User: The target is a CBS domain-containing protein.

Target sequence: MIPVKEVMTRNVITFREDTPVDEIATTLASKRITGAPVIGSDGHVTGIVSEVDVFSKKGKVARDIMSSHVITVSEDTGIDEAARLLIGERIRRVPVIKNGKMVGLLSRSDVLDFFASTRWTCNICGRWERGLEMPERCHSCSSTDIRLERADPGH

Starting binder: PDWTLEELRRRWSAAADRLEEVLRRAREAGIPEDDYDDEEFEEAEREFFPVFTLLVDKKDELAAEEAEQ

Predicted complex (target, then binder):
Amino acid sequence: MIPVKEVMTRNVITFREDTPVDEIATTLASKRITGAPVIGSDGHVTGIVSEVDVFSKKGKVARDIMSSHVITVSEDTGIDEAARLLIGERIRRVPVIKNGKMVGLLSRSDVLDFFASTRWTCNICGRWERGLEMPERCHSCSSTDIRLERADPGH
Amino acid sequence: PDWTLEELRRRWSAAADRLEEVLRRAREAGIPEDDYDDEEFEEAEREFFPVFTLLVDKKDELAAEEAEQ
């Protein structure tokens, strides 16, 4: 199964616990994102703040409005498991952790884009199929020489 | 419904095809990547994830049954 580190957003915008709400709102709007992790003084993820939090909660800083119950995954977690977690916990994004440190962020849109744009392509005959995992053999020519291919936008 | 793995794969693939087209149109229109609140996208997402969940659950169920044999 493809690990989350192959799909996740790597250059993650983050906030500190004491980041003012006005700055959060401005940053989310200017960067065109709907939420971001909050990093504590110890460098660990302590929360997630979203546009909904900014509009629906009262507070002065990130820690006043953030969701402090943060579900995370490791970078080696399978994309299928991570997607199931996003759905089951009813969350839109999950921080990706390596050695206690956030290395990325996986959103529902990252998952959707991955599954919409990828295919298992036979290197011998060029036929392809969708799937959660690599098929044992090409269904057309029985070759085991199969690659994961991500379709380019615009074609 | 109690669909077979093959039927779930077909339904999931059909949902993925529709999602791919919706995402392609959104990119061509310049819609931001995580701004998915239009009705067409929300409908495609609502179709995709339930079938995906059923497919993954069915695969796990069959793998567990095989391990018991």

All structures and outcomes discussed here are computed, and none has been measured.

The first mutant combines E45F, F49M and D60S. What happens?

Reply: Binder Glu45 and Phe49 both rest on target Leu112, with Phe49 also reaching Ile87, while binder Asp60 forms a salt bridge with target Arg84. The mutant ranks lower than the start, which remains the running best. Its placement on the target is uncertain, so the new contacts are unknown. Losing an aromatic ring or a charge pair could matter, but the three mutations cannot be separated.

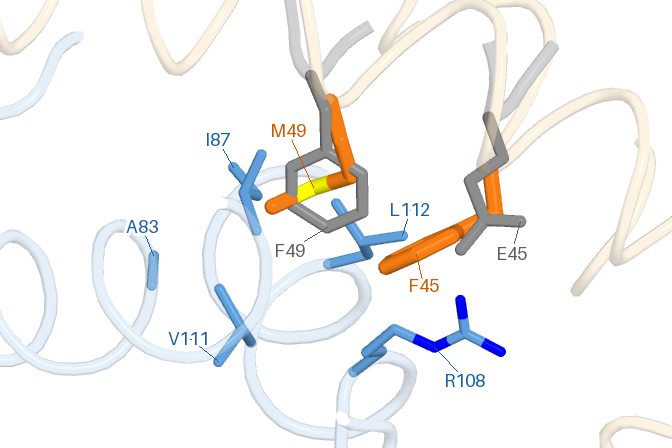
F49M and E45F near target Ile87, Arg108 and Leu112, with old side chains gray, new ones orange and target residues blue. Only one of the repeated predictions is pictured each time, with dashes for its possible hydrogen bonds; the text goes by what most predictions agree on, which may be fewer bonds.

User: What about W12F?

Reply: Trp12, in the binder's first helix, lies against target Phe115, Arg130, Gly131 and Leu132. The mutation is expected to help and is carried forward. Phe12 keeps all those contacts except Arg130, so a smaller ring may fit this largely nonpolar patch more comfortably. The binder's loop also changes partners: Asp35 pairs with target Arg32, while Pro32 and Asp34 lose contacts.

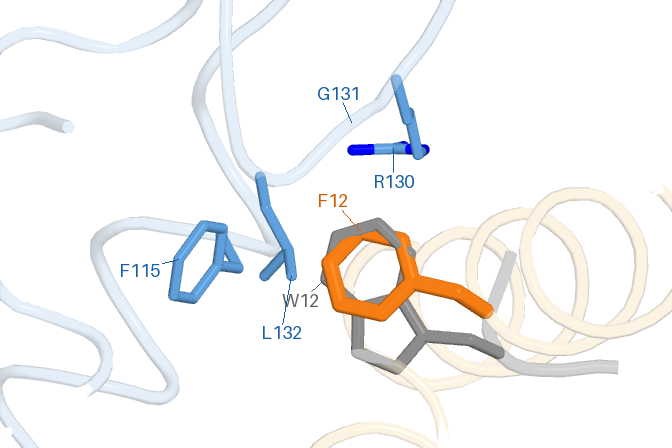
W12F beside target Phe115, Arg130, Gly131 and Leu132.

User: How do F12A, A16E and K59R fare together?

Reply: Binder Phe12 covers the patch around target Phe115, Ala16 touches target Arg130, and Lys59 pairs with target Glu133. This mutant ranks far lower than the running best, and no reliable binding arrangement emerges. Alanine cannot fill the space of a ring, which is a plausible cause, though the other two mutations may contribute.

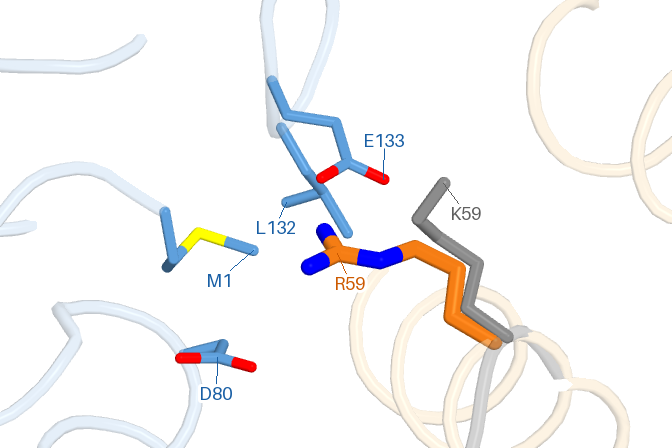
K59R near target Asp80, Leu132 and Glu133, with the mutant laid onto the earlier design's pose.

User: And T53F?

Reply: Thr53, in the binder's second helix, only grazes target Ile87. Phenylalanine here is expected to enhance affinity, and it joins Phe12 in the running best. The ring spreads across target Ala83, Arg84 and Ile87, probably burying surface that the short, polar threonine leaves uncovered. Binder Val56 and Asp60 lose their contacts with Arg84, and in the loop Asp34 regains target Ile33 and Thr34 as Asp35 leaves Arg32.

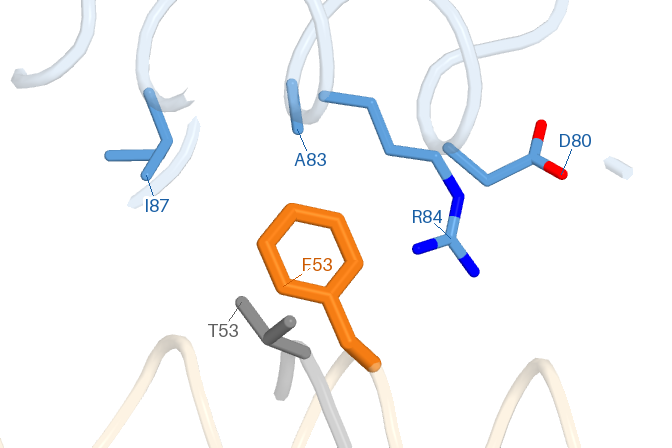
T53F with target Asp80, Ala83, Arg84 and Ile87.

User: What comes of S13W, D34Y and F53Q?

Reply: Binder Ser13 touches target Arg130, and loop residue Asp34 sits against target Ile33 while hydrogen bonding to Thr34. Phe53 covers target Ala83, Arg84 and Ile87. The combination is expected to hurt greatly and is dropped. The predictions settle on no dependable pose. Polar glutamine may replace the ring poorly, but the two bulky additions could also be responsible.

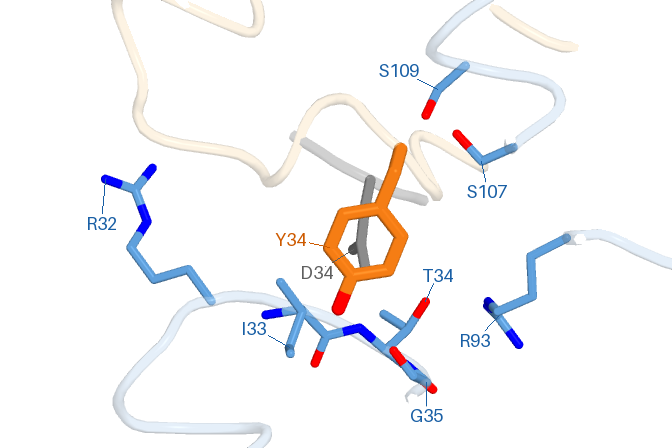
D34Y near target Arg32, Ile33 and Thr34, with the mutant laid onto the earlier design's pose.

User: What does D35E do?

Reply: In the running best, binder Asp35 contacts target Thr34 and forms a salt bridge with Arg92. The mutant ranks about the same, so aspartate stays. Glu35 gives up both contacts and only brushes target Arg32. The salt bridge apparently adds little, perhaps because water competes for charges at the edge of an interface.

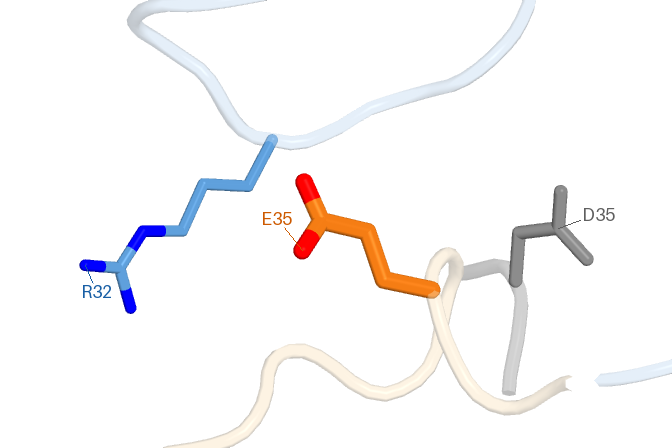
D35E near target Arg32, with the old binder laid onto the new pose.

User: How about S13V?

Reply: Ser13, on the binder's first helix, rests against target Arg130. Valine is expected to make little difference and is not kept. It touches the same arginine and finds no new partner, suggesting that the serine hydroxyl is not important here.

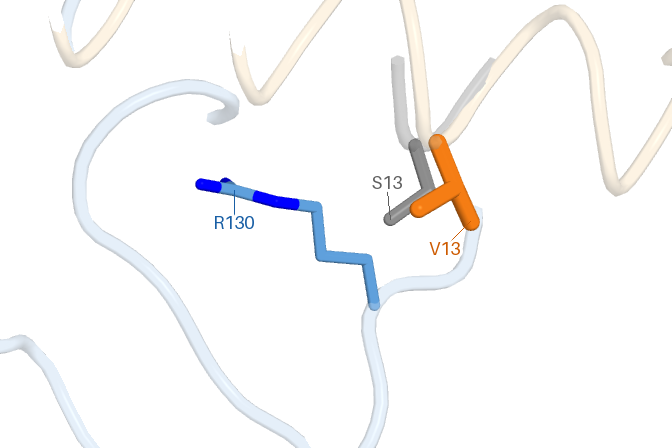
S13V beside target Arg130.

User: Suppose the mutations are D17E, D34E and Y36G?

Reply: Binder Asp17 pairs with target Arg130, Asp34 holds target Ile33 and Thr34, and Tyr36 leans on target Ser109. The ranking is essentially unchanged, and the running best stands. Glu17 is left with marginal contact to Arg130, as is Glu34 to Ile33, and Gly36 has no consistent partner. Shedding so much without an evident cost suggests that these contacts contribute little in this arrangement.

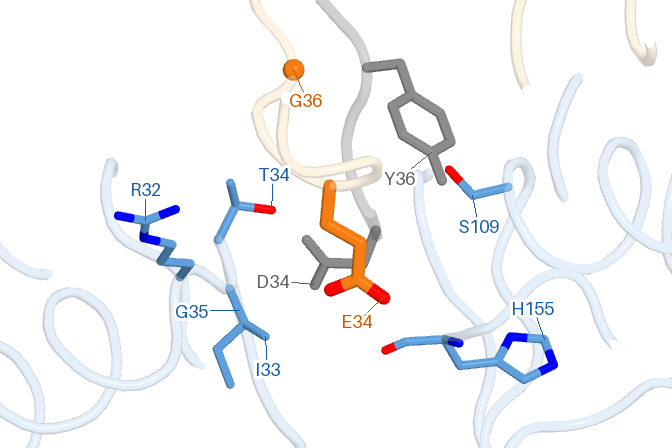
D34E and Y36G near target Arg32, Ile33, Thr34 and Ser109.

User: What about F12M, A16V and R27K?

Reply: All three sit in the binder's first helix. Phe12 meets target Phe115, Gly131 and Leu132, Ala16 meets Arg130, and Arg27 bridges to Asp113 and Asp152. Together the mutations are expected to reduce affinity, so none is retained. Met12 keeps only Phe115 and Lys27 only Asp152, although Val16 adds Phe115. Binder Glu20 and Leu23 also lose target Ala116 and Asp113, respectively. The helix may be less firmly seated, with no single mutation clearly to blame.

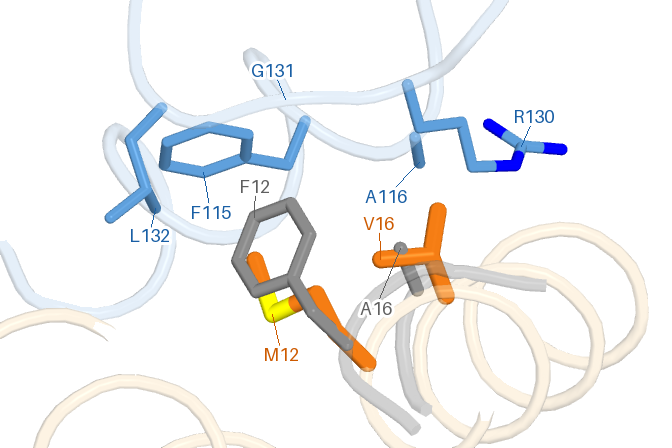
F12M and A16V with target Phe115, Ala116, Arg130 and Leu132.

User: And L55I by itself?

Reply: Leu55, in the binder's second helix, lies against target Leu132. Isoleucine ranks lower, and leucine stays. Ile55 still reaches Leu132, while binder Lys59 loses its packing against target Glu133. The contacts offer no clear explanation. Isoleucine branches closer to the backbone, which may suit this helical position less well.

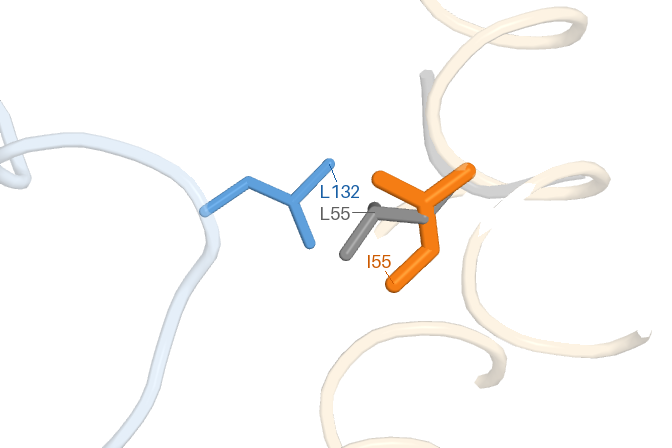
L55I beside target Leu132.

User: How does a mutant with F12M, I31W and F53W compare?

Reply: Binder Phe12 and Phe53 cover the patches around target Phe115 and Ile87, respectively, while loop residue Ile31 has no regular target partner. A large reduction in affinity is expected, so the running best is unchanged. Met12 now touches only Arg130, Trp53 keeps Ala83 and Arg84 but loses Ile87, and Trp31 skims target Arg32. Binder Leu55 and Val56 both lose target Leu132, and Glu45 loses Leu112. Weaker nonpolar packing at several sites probably outweighs the few contacts gained, mostly in the loop.

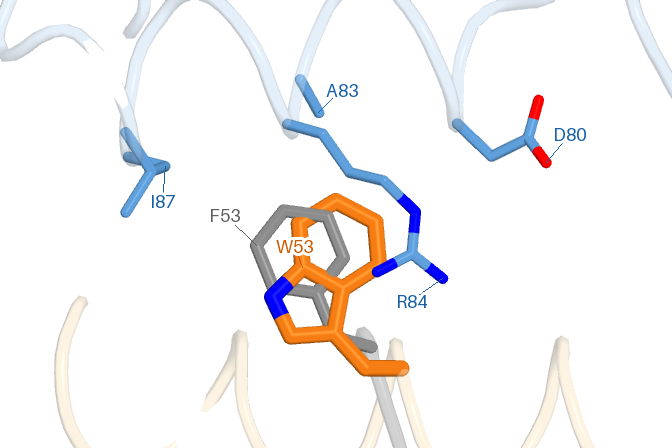
F53W with target Asp80, Ala83, Arg84 and Ile87.

User: What happens with D35Q?

Reply: This removes the charge that binder Asp35 offers target Arg92, next to its contact with Thr34. The mutant ranks level with the running best and is set aside. Gln35 makes only glancing contact with target Arg32 and Thr34. As with glutamate, the bridge to Arg92 seems dispensable.

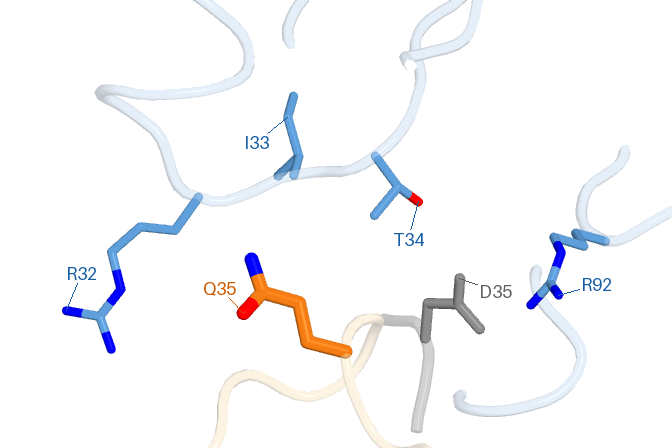
D35Q near target Arg32, Ile33, Thr34 and Arg92.

User: And reversing a charge with D17K?

Reply: Binder Asp17 forms a salt bridge with target Arg130. The reversal is expected neither to help nor to hurt, and aspartate is retained. Lys17 hardly meets the arginine, and binder Ala16 loses contact with it too. A flexible lysine can probably turn toward solvent and avoid repulsion, and the original pair appears to matter little.

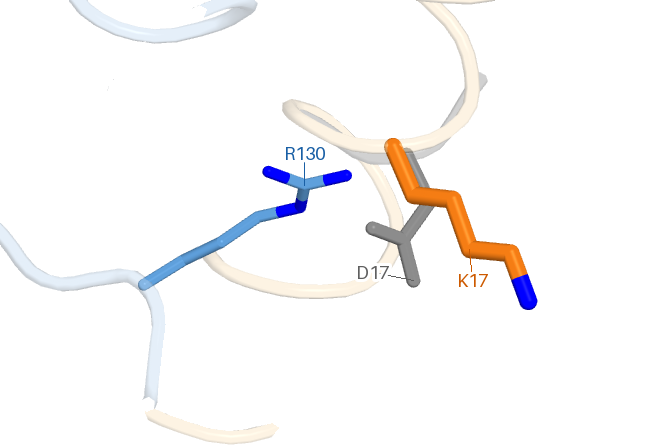
D17K beside target Arg130.

User: What is the outlook for F12N, D35W and Y36H?

Reply: Binder Phe12 rests on target Phe115, Gly131 and Leu132. In the loop, Asp35 engages target Thr34 and Arg92, and Tyr36 touches Ser109. The mutant ranks much lower and is discarded. Asn12 retains only Phe115, while His36 contacts Thr34 and Trp35 just grazes it. Binder Leu55 and Val56 again come away from target Leu132. The ring at position 12 may help organize that cluster, although the loop mutations prevent a firm attribution.

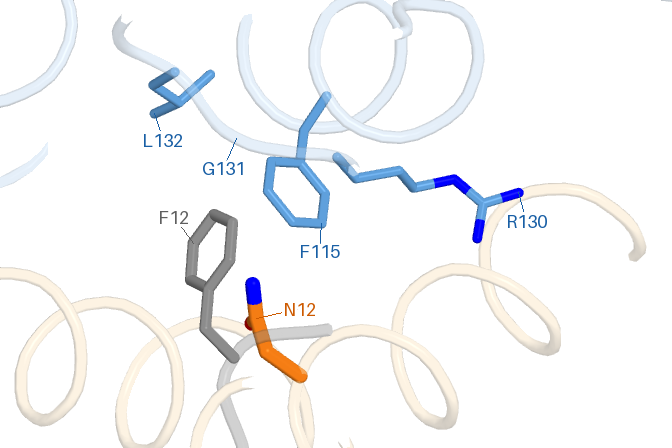
F12N with target Phe115, Arg130, Gly131 and Leu132.

User: What about D34N?

Reply: Binder Asp34 touches target Ile33 and hydrogen bonds to both the backbone and side chain of Thr34. No real change in affinity is expected, so the running best holds. Asn34 instead lies against target Arg32 and bonds to its backbone, while binder Tyr36 loses Ser109 and Leu23 loses Asp113. The loop seems able to trade one set of polar contacts for another.

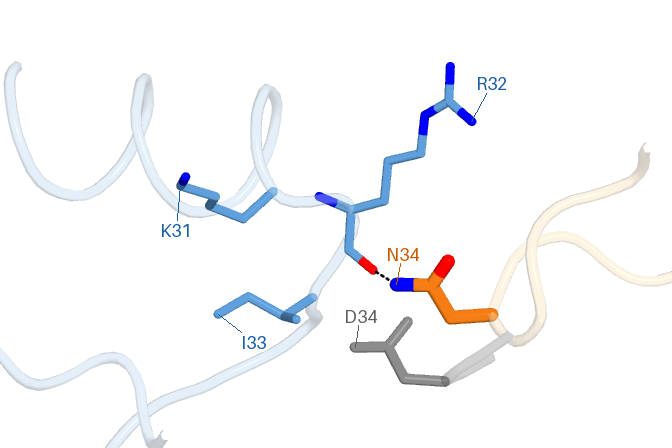
D34N near target Lys31, Arg32 and Ile33, with the old binder laid onto the new pose.

User: How do L19V, P32N and E33P do?

Reply: Leu19, in the binder's first helix, contacts target Leu112. In the loop, Pro32 brushes target Arg32, and the backbone of Glu33 hydrogen bonds to target Ser109. This mutant ranks higher and becomes the running best. Val19 touches both Leu112 and Ala116, while Asn32 and Pro33 make only faint contacts. Binder Asp34 leaves target Ile33 and Thr34 to hydrogen bond with Arg92, Ser107 and Ser109. Moving the proline may reshape the loop favorably, but the gain belongs to the three mutations as a set.

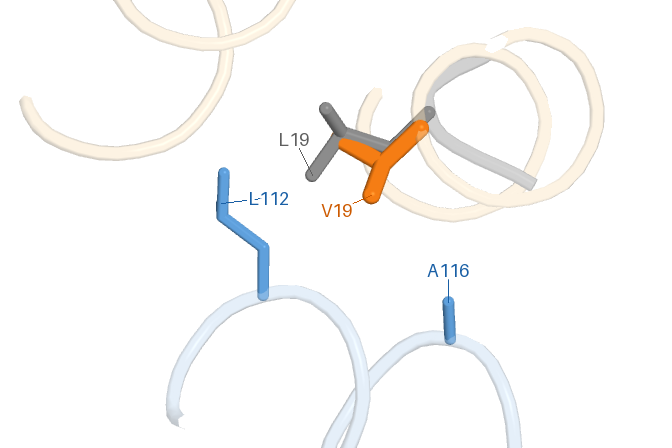
L19V with target Leu112 and Ala116.

User: What does A16I do on that background?

Reply: Binder Ala16 touches target Arg130. The larger side chain ranks about equally and is not adopted. Ile16 adds target Phe115 and Ala116, but binder Val19 loses Ala116, and Glu45 shifts its packing from target Leu112 to Arg108. These gains and losses may simply cancel.

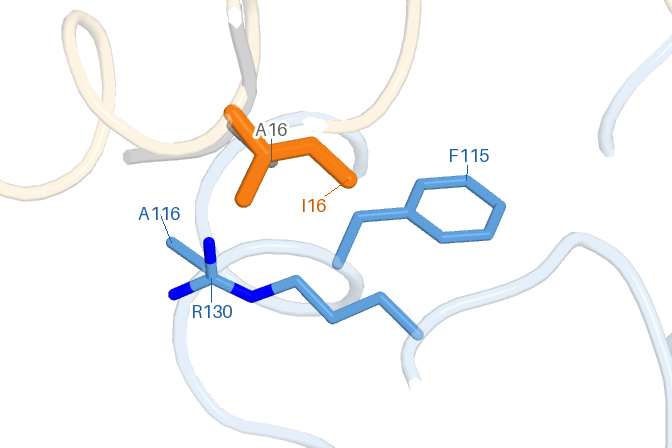
A16I with target Phe115, Ala116 and Arg130.

User: And D35E in the current loop?

Reply: Binder Asp35 now lies against target Ile33, hydrogen bonds to Thr34 and pairs with Arg93. The mutation is expected to have little effect, and aspartate remains. Glu35 preserves the hydrogen bonds and salt bridge, so either acid seems to fit. Neighboring Asp34 loses packing on target Ser109 and comes near the like-charged Asp110, with no evident net cost.

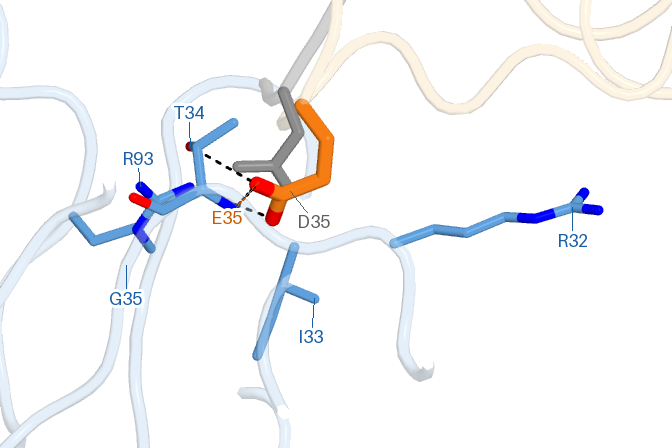
D35E near target Ile33, Thr34 and Arg93.

User: Which design is best overall, and what does this target want?

Reply: The best carries W12F, L19V, P32N, E33P and T53F. It ranks far higher than the start, and its interface is predicted with confidence.

Final binder: PDWTLEELRRRFSAAADRVEEVLRRAREAGINPDDYDDEEFEEAEREFFPVFFLLVDKKDELAAEEAEQ

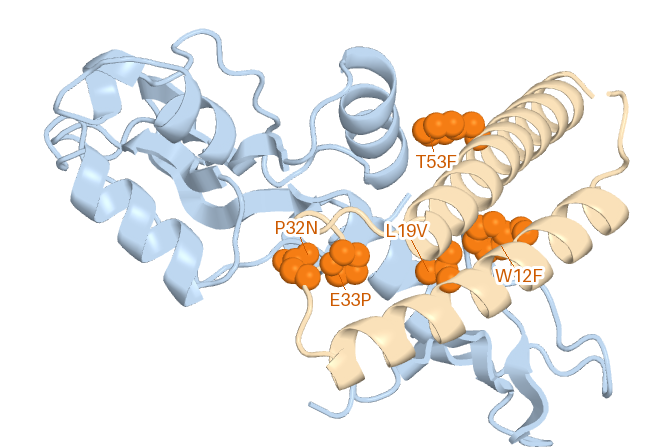
The whole final complex, with the target pale blue, the binder pale orange and side chains that differ from the start as orange spheres.

The predictions favor a broad nonpolar face built from both binder helices. Phenylalanine suits position 12, against target Phe115 and Leu132, and position 53, against Ala83, Arg84 and Ile87. Each is supported by a single mutation, as is leucine over isoleucine at 55. Binder Val19, Leu23, Phe41, Phe48 and Phe49 surround target Leu112, and Phe52 spans Phe115 and Leu132, though their individual contributions are not isolated.

Around this core, the favored loop has Asn32 and Pro33, with Asp34 bonding to target Ser107 and Ser109 and an acid at 35 facing Arg93. Binder Arg27, Asp57 and Lys59 complement target Asp113, Arg84 and Glu133. Positions 13, 16, 17 and 35 tolerate the single mutations tried, without an expected gain.

The predictions argue against branching near the backbone at 55 and against giving up phenylalanine at 12 or 53. Every combination that replaces either ring ranks lower, although other mutations always accompany that loss.